The target was a tRNA ligase phosphodiesterase domain-containing protein from Orbiliaceae, possibly a single domain of it.

Target sequence: MKFSNFLSLACLSLAAAVPTKRSTTYFGLSLPTQDIRTNLDNSFSSNVPPFFQKLQSTNRVQSSFHVTLIHVTDSKSHSDIWKYYKDLVAKGGVTQVPVQLNHIVWDDRLMAVDVTVDPEGTSGVQWPSTNDVTHTTIGTVNKSVKPVESNDLLVQWKSDGSVIGINDSGVSAISMQNARVVGTLTAF

Starting nanobody binder, numbered sequentially along the chain: QVQLVESGGGLVQPGGSLRLSCVASGFTSDFRTSNWFRQAPGKEREFVAGVRFSSGYTYYADSVKGRFTVSRDDAKNTVYLQMNSLKPEDTGVYYCKRWSRRSRESLWGQGTQVTVSS

Modelled complex:
């Protein structure tokens, strides 16, 4: 499957979205909302998890999806990464990248998808992240559960053997069969 | 080099209590979670309890929920497992496990024996 052809088509629609705000909270990859929803539906098929149904019924599924690469709270400790993305956005360089969707992982607090940014290295640039596991948060059960906990959930899941199904600590996972979407570098 | 050391195991009667400690030495800022596992003779290692450091959220296997509590002292790089209402079925070697960002692998302690016996 050739990713490069789809990247060319998607780039033109997003090129005008350069942020004008002076204060950036994080640099990340904006993900196409409908593509994420379609891939979730395909992965669940006829077996939609009760937790996802709960997120839907309580309006807790994110209305848009992103991959955080670096948050401003890390901008001093990782100033080289912060400057790298600030410069990349300002110059209008490579702004789109394939993102591989690996697994949907959830418990009773949150659901996230672990991802691989630029899985074949075809974008021509590096995509460093300060997270241990690059991911996109699908939803949290309530406002007291913060999206930053998604990194910890995924670290827990991976350290416990990346079990498909339900592991002993109550973490569930299913494969997204390495589906691909296009992420767009965005200053948020 | 980061090392994990468990302590606090011992022999206790059914209904008794023990508190296990998992101390991380060396450079420790890279951990996001800390988990407790146990292994009884002739059985596979099983998850017991853990904590997510970003939120303080603790989680438990069904077999220990309500009896065991995870807590931590960040100044001492220590995670505790308070085990109350102990049963013979809780007997085993208890291990602390943390995933290291730096080495990209799980680090295990050497274990501490817990024996619940009349």

All structures and outcomes described here were computed predictions, and none was tested by experiment.

## Mutant 1: positions 57 and 99

The first edits changed the binder's tyrosine 57 to serine and tryptophan 99 to phenylalanine. Tyr57, in CDR2, had hydrogen-bonded to target Asp108 and lain against Arg109, while Trp99, in CDR3, had covered target Asp132 and Val155. The predicted effect was negative, and no reliable bound structure emerged. Both edits shrank an aromatic side chain, but their effects could not be separated. The starting design remained the parent sequence.

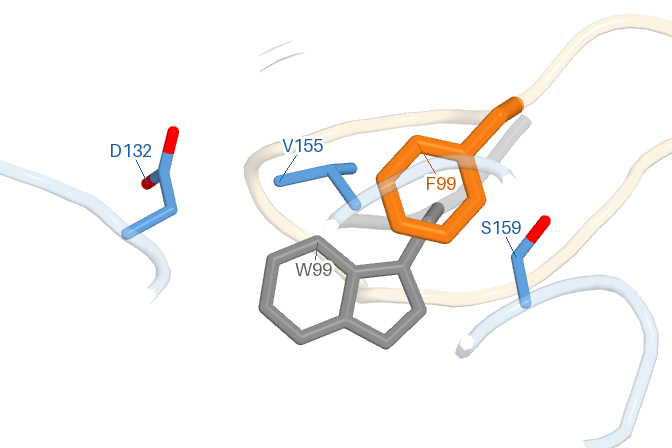
Tryptophan 99 to phenylalanine near target Asp132, Val155 and Ser159, with the old side chain gray, the new one orange and target residues blue. Dashes in these pictures mark polar contacts in a single prediction; the text goes by what most predictions agree on, which may be fewer bonds.

## Mutant 2: position 57

A single edit took tyrosine 57 to tryptophan, replacing the phenol beside target Asp108 and Arg109. This was predicted to impair binding, and the model could not place the binder with confidence. Aromatic character was evidently not enough: the wider indole, which lacks a hydroxyl, may have fitted this target loop poorly.

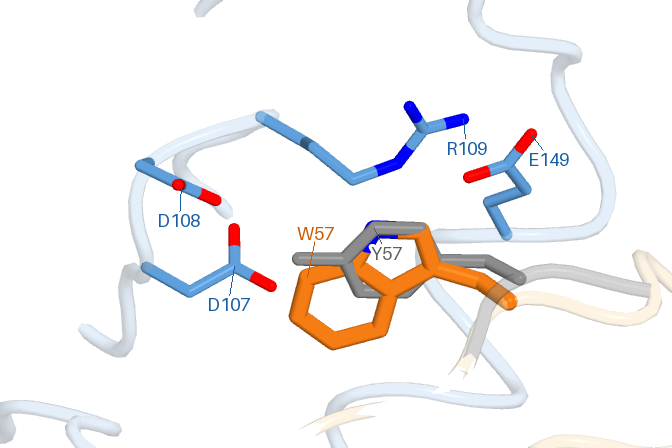
Tyrosine 57 to tryptophan beside target Asp107, Asp108, Arg109 and Glu149.

## Mutant 3: position 57

Changing tyrosine 57 to serine alone removed the ring from target Arg109 and drew the hydroxyl back from Asp108. The result was a predicted loss, with an uncertain binding geometry. Serine was probably too short to reach the loop. This edit could have accounted for mutant 1 without any contribution from Phe99.

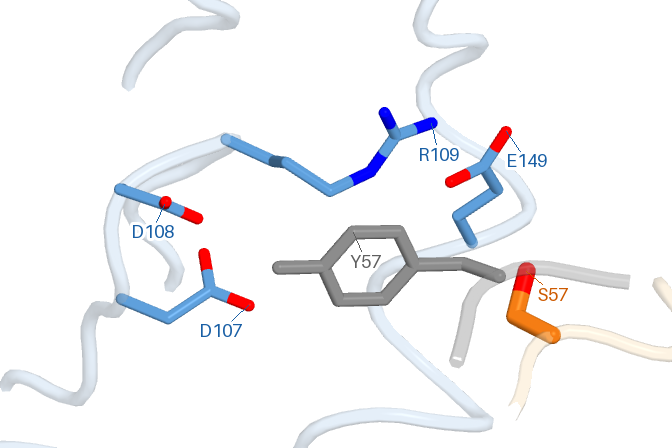
Tyrosine 57 to serine beside target Asp107, Asp108, Arg109 and Glu149.

## Mutant 4: position 32

In CDR1, the edit was arginine 32 to leucine. The arginine had formed a salt bridge with target Asp132 and rested on Val155. The change was computed to be unfavorable and gave no dependable complex. Leucine's branched, nonpolar bulk may have sat badly beside the target's acidic groups, although this mutant could not distinguish poor shape from lost charge.

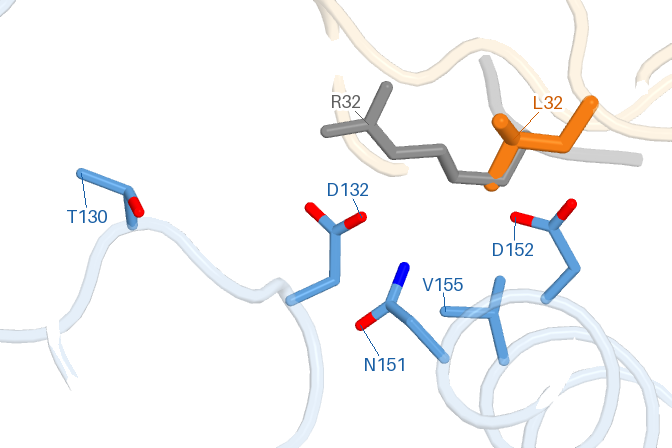
Arginine 32 to leucine near target Asp132, Asn151, Asp152 and Val155.

## Mutant 5: positions 57 and 106

This mutant combined tyrosine 57 to lysine with serine 106 to glycine. Tyr57 had contacted target Asp108 and Arg109, whereas Ser106, in CDR3, had only grazed target Ser159. The predicted effect was negative, and the binder's placement was unresolved. Lysine offered no flat ring and may have been repelled by Arg109, but the added flexibility of glycine could also have mattered.

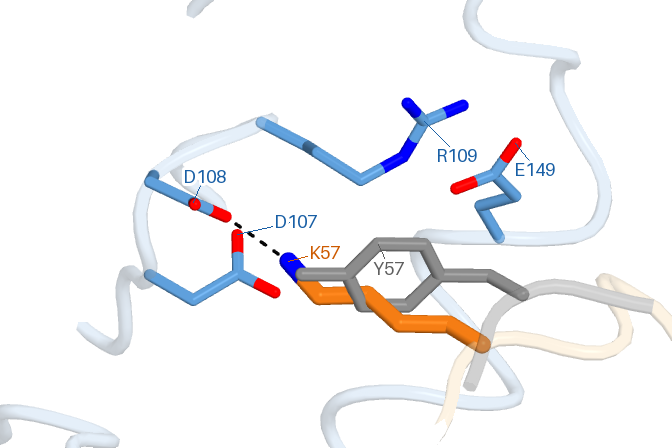
Tyrosine 57 to lysine beside target Asp107, Asp108, Arg109 and Glu149.

## Mutant 6: position 102

The next edit, arginine 102 to serine, affected a CDR3 residue with no persistent target contact. It produced a predicted gain, and the mutant became the parent sequence. Ser102 also stayed clear of the target, while binder Arg32 gained a contact with target Asp152. Removing a charge from an arginine-rich loop may have helped it settle, but the contacts offered no direct explanation.

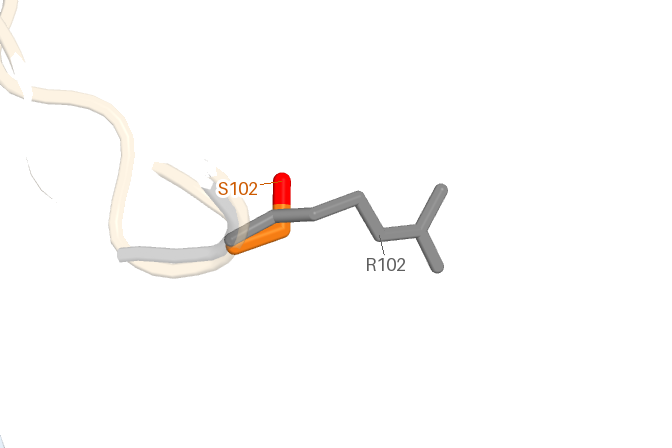
Arginine 102 to serine, with no target residue close enough to be drawn.

## Mutant 7: positions 29 and 106

Two serines were replaced: serine 29 to phenylalanine in CDR1, and serine 106 to aspartate in CDR3. The first had made no lasting target contact, and the second had brushed target Ser159. The predicted effect was strongly positive, and both edits entered the parent sequence.

Asp106 lay against target Ser159 and hydrogen-bonded to it, and binder Arg104 gained a hydrogen bond to the backbone of target Asp132. A better reach from position 106 plausibly steadied CDR3. Phe29 remained off the interface but might have shaped CDR1, so neither edit could take sole credit.

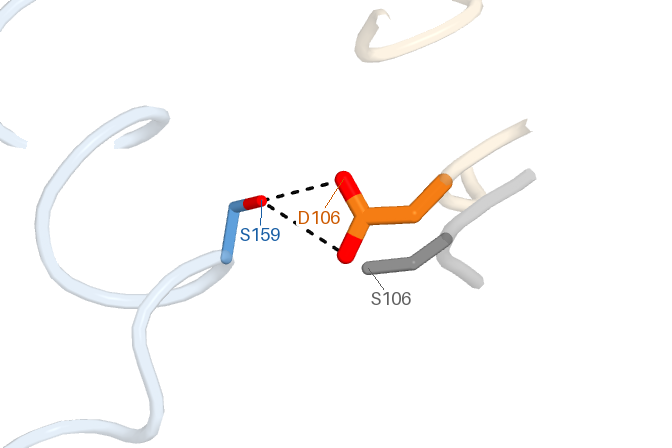
Serine 106 to aspartate beside target Ser159.

## Mutant 8: positions 55 and 57

Within CDR2, the edits were serine 55 to tryptophan and tyrosine 57 to asparagine. Ser55 had sat against target Glu149 and hydrogen-bonded to it. Tyr57 still rested on target Arg109 in this parent sequence, though without its earlier bond to Asp108. A large predicted loss followed, with no credible docking arrangement. The indole may have crowded Glu149, the asparagine may have left Arg109 uncovered, or both.

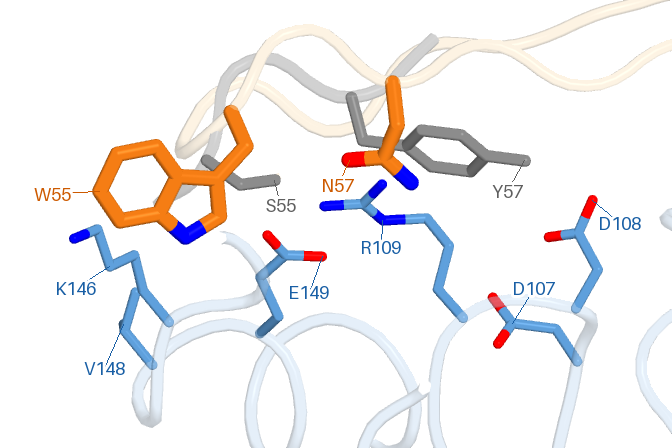
Serine 55 to tryptophan and tyrosine 57 to asparagine near target Asp107, Asp108, Arg109 and Glu149.

## Mutant 9: position 59

Farther along CDR2, the edit tyrosine 59 to lysine replaced a ring lying against target Gln156 and Ser169. It was predicted to impair binding severely. Lys59 still touched Ser169 and hydrogen-bonded to its backbone, but no longer met Gln156. Binder Thr33 also lost Gln156, and framework Phe47 lost target Asp168 and Ser169. The broad ring had probably supported this whole side of the interface, a role that a new hydrogen bond could not fill.

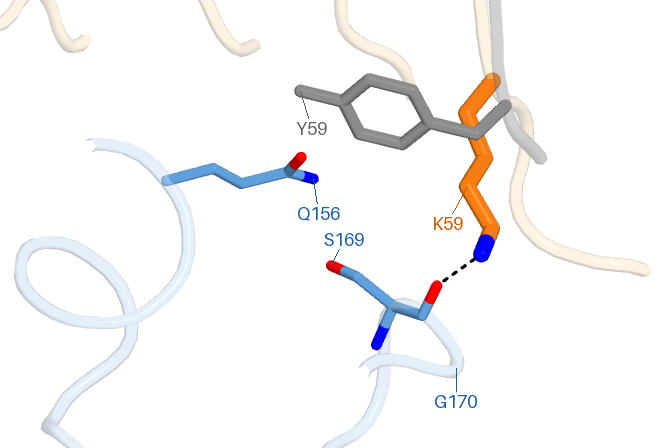
Tyrosine 59 to lysine near target Gln156, Ser169 and Gly170.

## Mutant 10: position 32

The edit arginine 32 to alanine trimmed a side chain that had touched target Asp132, Asp152 and Val155, with a salt bridge to Asp132. It was computed to be favorable and was carried forward.

Ala32 kept only the contact with target Val155, and binder Arg104 moved its hydrogen bonding from the backbone of target Asp132 to that of Ser129. The salt bridge was thus dispensable here, perhaps because binder Arg101 also paired with Asp132. A methyl group may have fitted against Val155 where leucine's branches had not, although leucine had been tested in an earlier parent sequence.

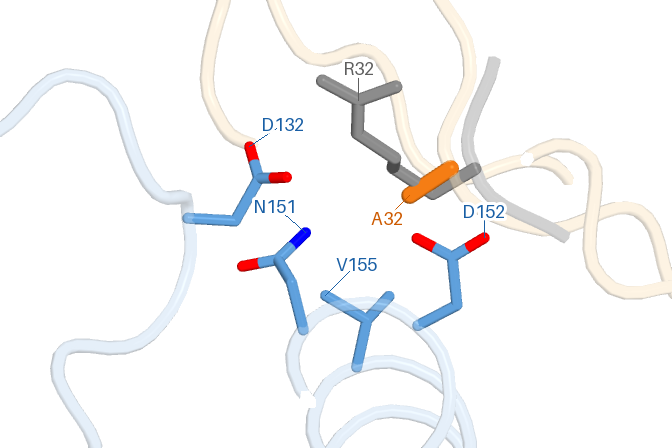
Arginine 32 to alanine near target Asp132, Asn151, Asp152 and Val155.

## Mutant 11: positions 57 and 99

The pairing of tyrosine 57 to serine with tryptophan 99 to phenylalanine was applied to the updated parent sequence. Tyr57 had lain on target Arg109, and Trp99 had now hydrogen-bonded to target Asp132 besides covering it and Val155. The predicted effect was strongly negative, leaving no trustworthy complex. Phenylalanine lacks the indole's hydrogen-bond donor, but Ser57 had been unfavorable alone, so the cost of Phe99 stayed unknown.

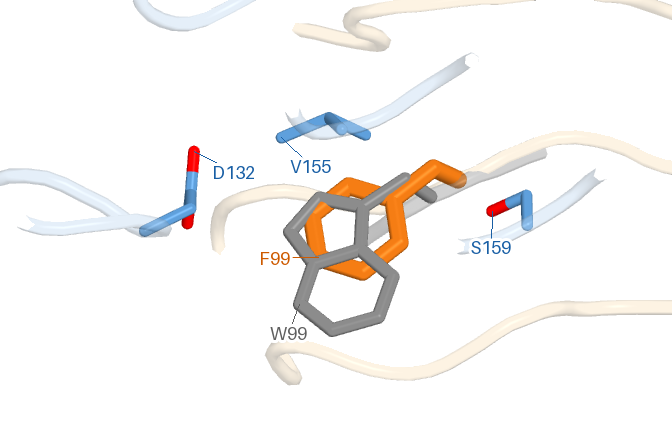
Tryptophan 99 to phenylalanine near target Asp132, Val155 and Ser159.

## Mutant 12: positions 57 and 59

Both CDR2 tyrosines were edited, tyrosine 57 to tryptophan and tyrosine 59 to arginine. The former had contacted target Arg109, and the latter target Gln156 and Ser169. The pair was computed to be highly unfavorable, and the model settled on no clear binding mode. Large side chains apparently could not substitute for the tyrosines' shape, in keeping with the earlier results for Trp57 and Lys59.

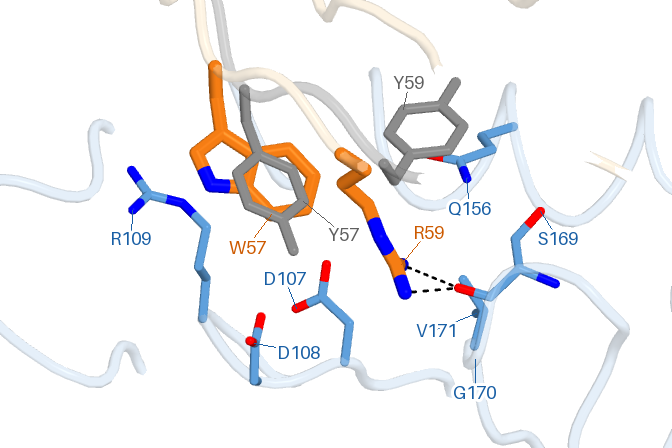
Tyrosine 57 to tryptophan and tyrosine 59 to arginine near target Asp108, Arg109, Gln156 and Ser169.

## Mutant 13: position 59

A lone edit, tyrosine 59 to threonine, exchanged the ring on target Gln156 and Ser169 for a short, branched alcohol. The predicted loss was large, and the bound orientation was uncertain. Threonine retained a hydroxyl but probably could not span the target helix and loop that carry these residues.

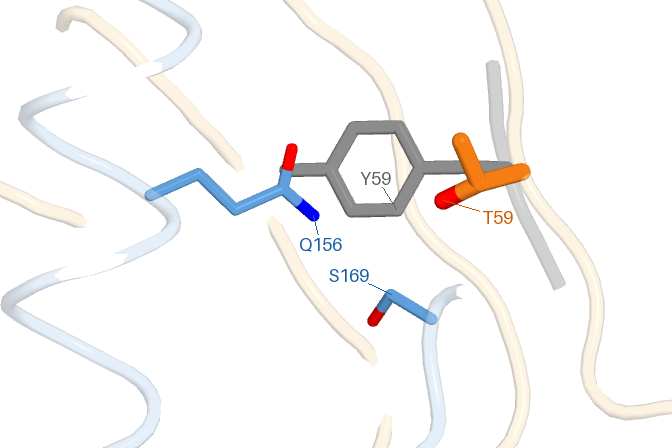
Tyrosine 59 to threonine beside target Gln156 and Ser169.

## Mutant 14: positions 54 and 57

Here serine 54 to glutamate accompanied tyrosine 57 to tryptophan. Ser54 had hydrogen-bonded to target Asp152 through both backbone and side chain, and Tyr57 had leaned on target Arg109. These edits were predicted to impair binding greatly, and no convincing complex formed. Glutamate would have brought negative charge close to target Asp152 and Glu149, a likely repulsion, though Trp57 had already been unfavorable by itself.

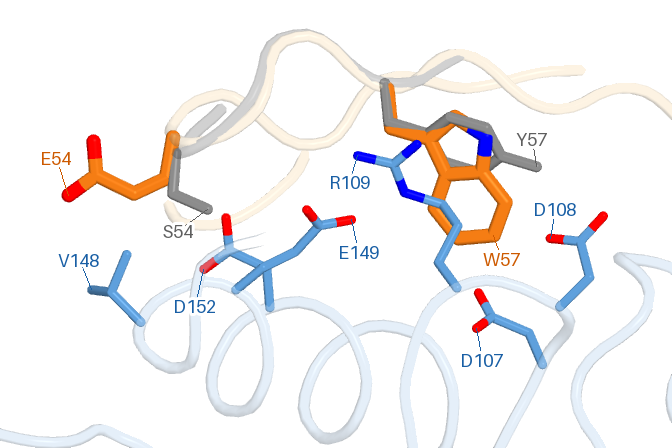
Serine 54 to glutamate and tyrosine 57 to tryptophan, overlaid on the parent's pose, near target Arg109, Glu149 and Asp152.

## Mutant 15: positions 59 and 101

This mutant carried tyrosine 59 to leucine and arginine 101 to glutamine. Tyr59 had touched target Gln156 and Ser169. Arg101, in CDR3, had formed a salt bridge with target Asp132 and a hydrogen bond to the backbone of Thr130. The predicted effect was strongly negative, and the binder could not be positioned reliably. Loss of either the ring or the charge pairing could have been responsible.

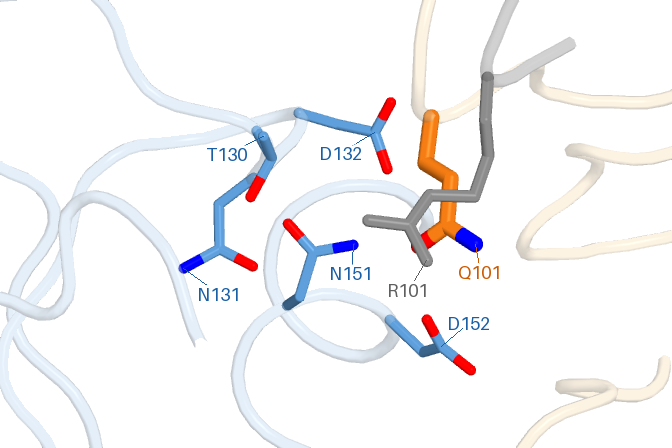
Arginine 101 to glutamine, overlaid on the parent's pose, near target Thr130, Asn131 and Asp132.

## Mutant 16: position 57

The edit tyrosine 57 to proline replaced the aromatic ring lying on target Arg109. It gave a large predicted loss and no well-defined complex. Proline could not offer the same flat surface, and its constrained backbone may also have distorted CDR2.

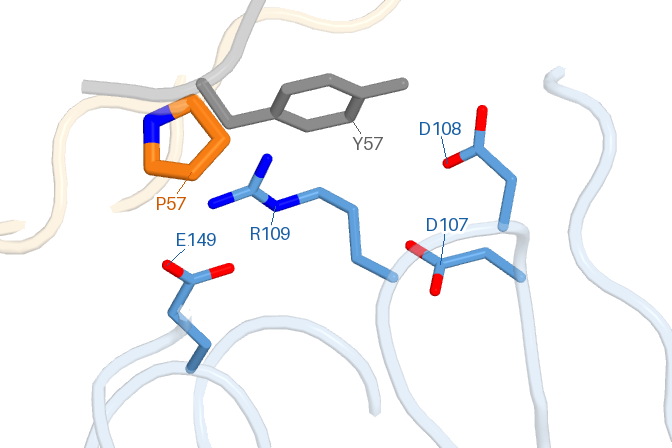
Tyrosine 57 to proline beside target Asp107, Asp108, Arg109 and Glu149.

## Mutant 17: positions 104 and 106

In CDR3, the edits were arginine 104 to lysine and aspartate 106 to phenylalanine. Arg104 had hydrogen-bonded to the backbone of target Ser129 and Asn131, and Asp106 to target Ser159. Together they were predicted to improve binding, and both were kept.

Lys104 made no stable target contact, while Phe106 spread across target Val155, Lys158 and Ser159. Binder Asn35 gained a hydrogen bond to Ser159, and binder Arg101 lost its bond to the backbone of target Thr130. Covering the nonpolar parts of the helix may have outweighed the lost hydrogen bonds, although neither edit was tested alone.

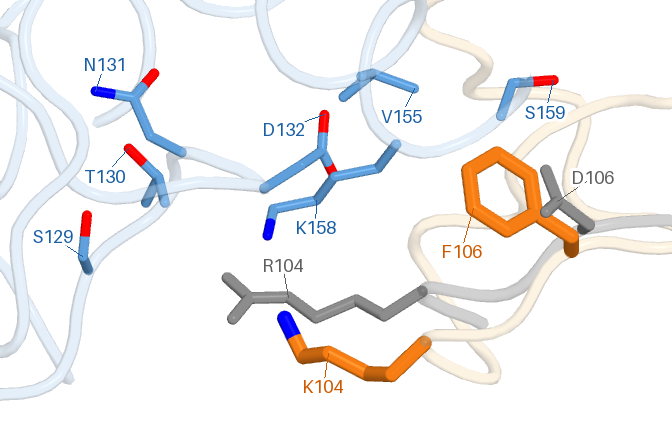
Arginine 104 to lysine and aspartate 106 to phenylalanine near target Ser129, Asn131, Val155, Lys158 and Ser159.

## The resulting design

Mutant 17 was the best design overall, with a confidently modelled interface and a large predicted gain over the start. It differed from the starting binder at Phe29, Ala32, Ser102, Lys104 and Phe106.

Final sequence: QVQLVESGGGLVQPGGSLRLSCVASGFTFDFATSNWFRQAPGKEREFVAGVRFSSGYTYYADSVKGRFTVSRDDAKNTVYLQMNSLKPEDTGVYYCKRWSRSSKEFLWGQGTQVTVSS

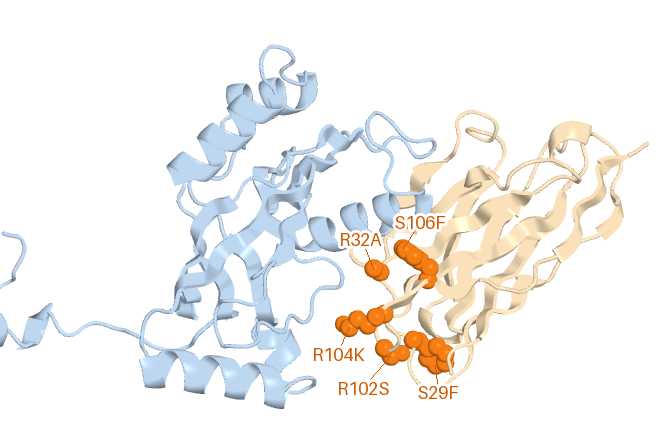
The whole final complex, with the target pale blue, the binder pale orange and the side chains that differ from the start as orange spheres.

The predictions favored a binder that covered the target's helical surface from Glu149 to Ser159 and reached the neighboring loops. The clearest preferences were for tyrosine at binder position 57, against target Arg109, and at 59, against target Gln156 and Ser169. Around target Val155, they favored a small alanine at 32 and, with less direct evidence, a broad phenylalanine at 106.

The favored designs met the target's acidic residues with hydrogen-bond donors and positive charge: binder Ser54 at Asp152, Ser55 at Glu149, and Trp99 and Arg101 at Asp132. These were edited only in combination, so their individual importance remained uncertain. Binder Arg52, which paired with target Asp107 and Glu149, was never varied, nor were the contact residues Thr33, Phe47 and Lys97.

The predictions argued against replacing either CDR2 tyrosine or placing leucine at 32 and, more tentatively, against an acid at 54 or bulk at 55. On the whole, they favored side chains shaped to fit the target surface, even at the cost of an individual salt bridge or hydrogen bond.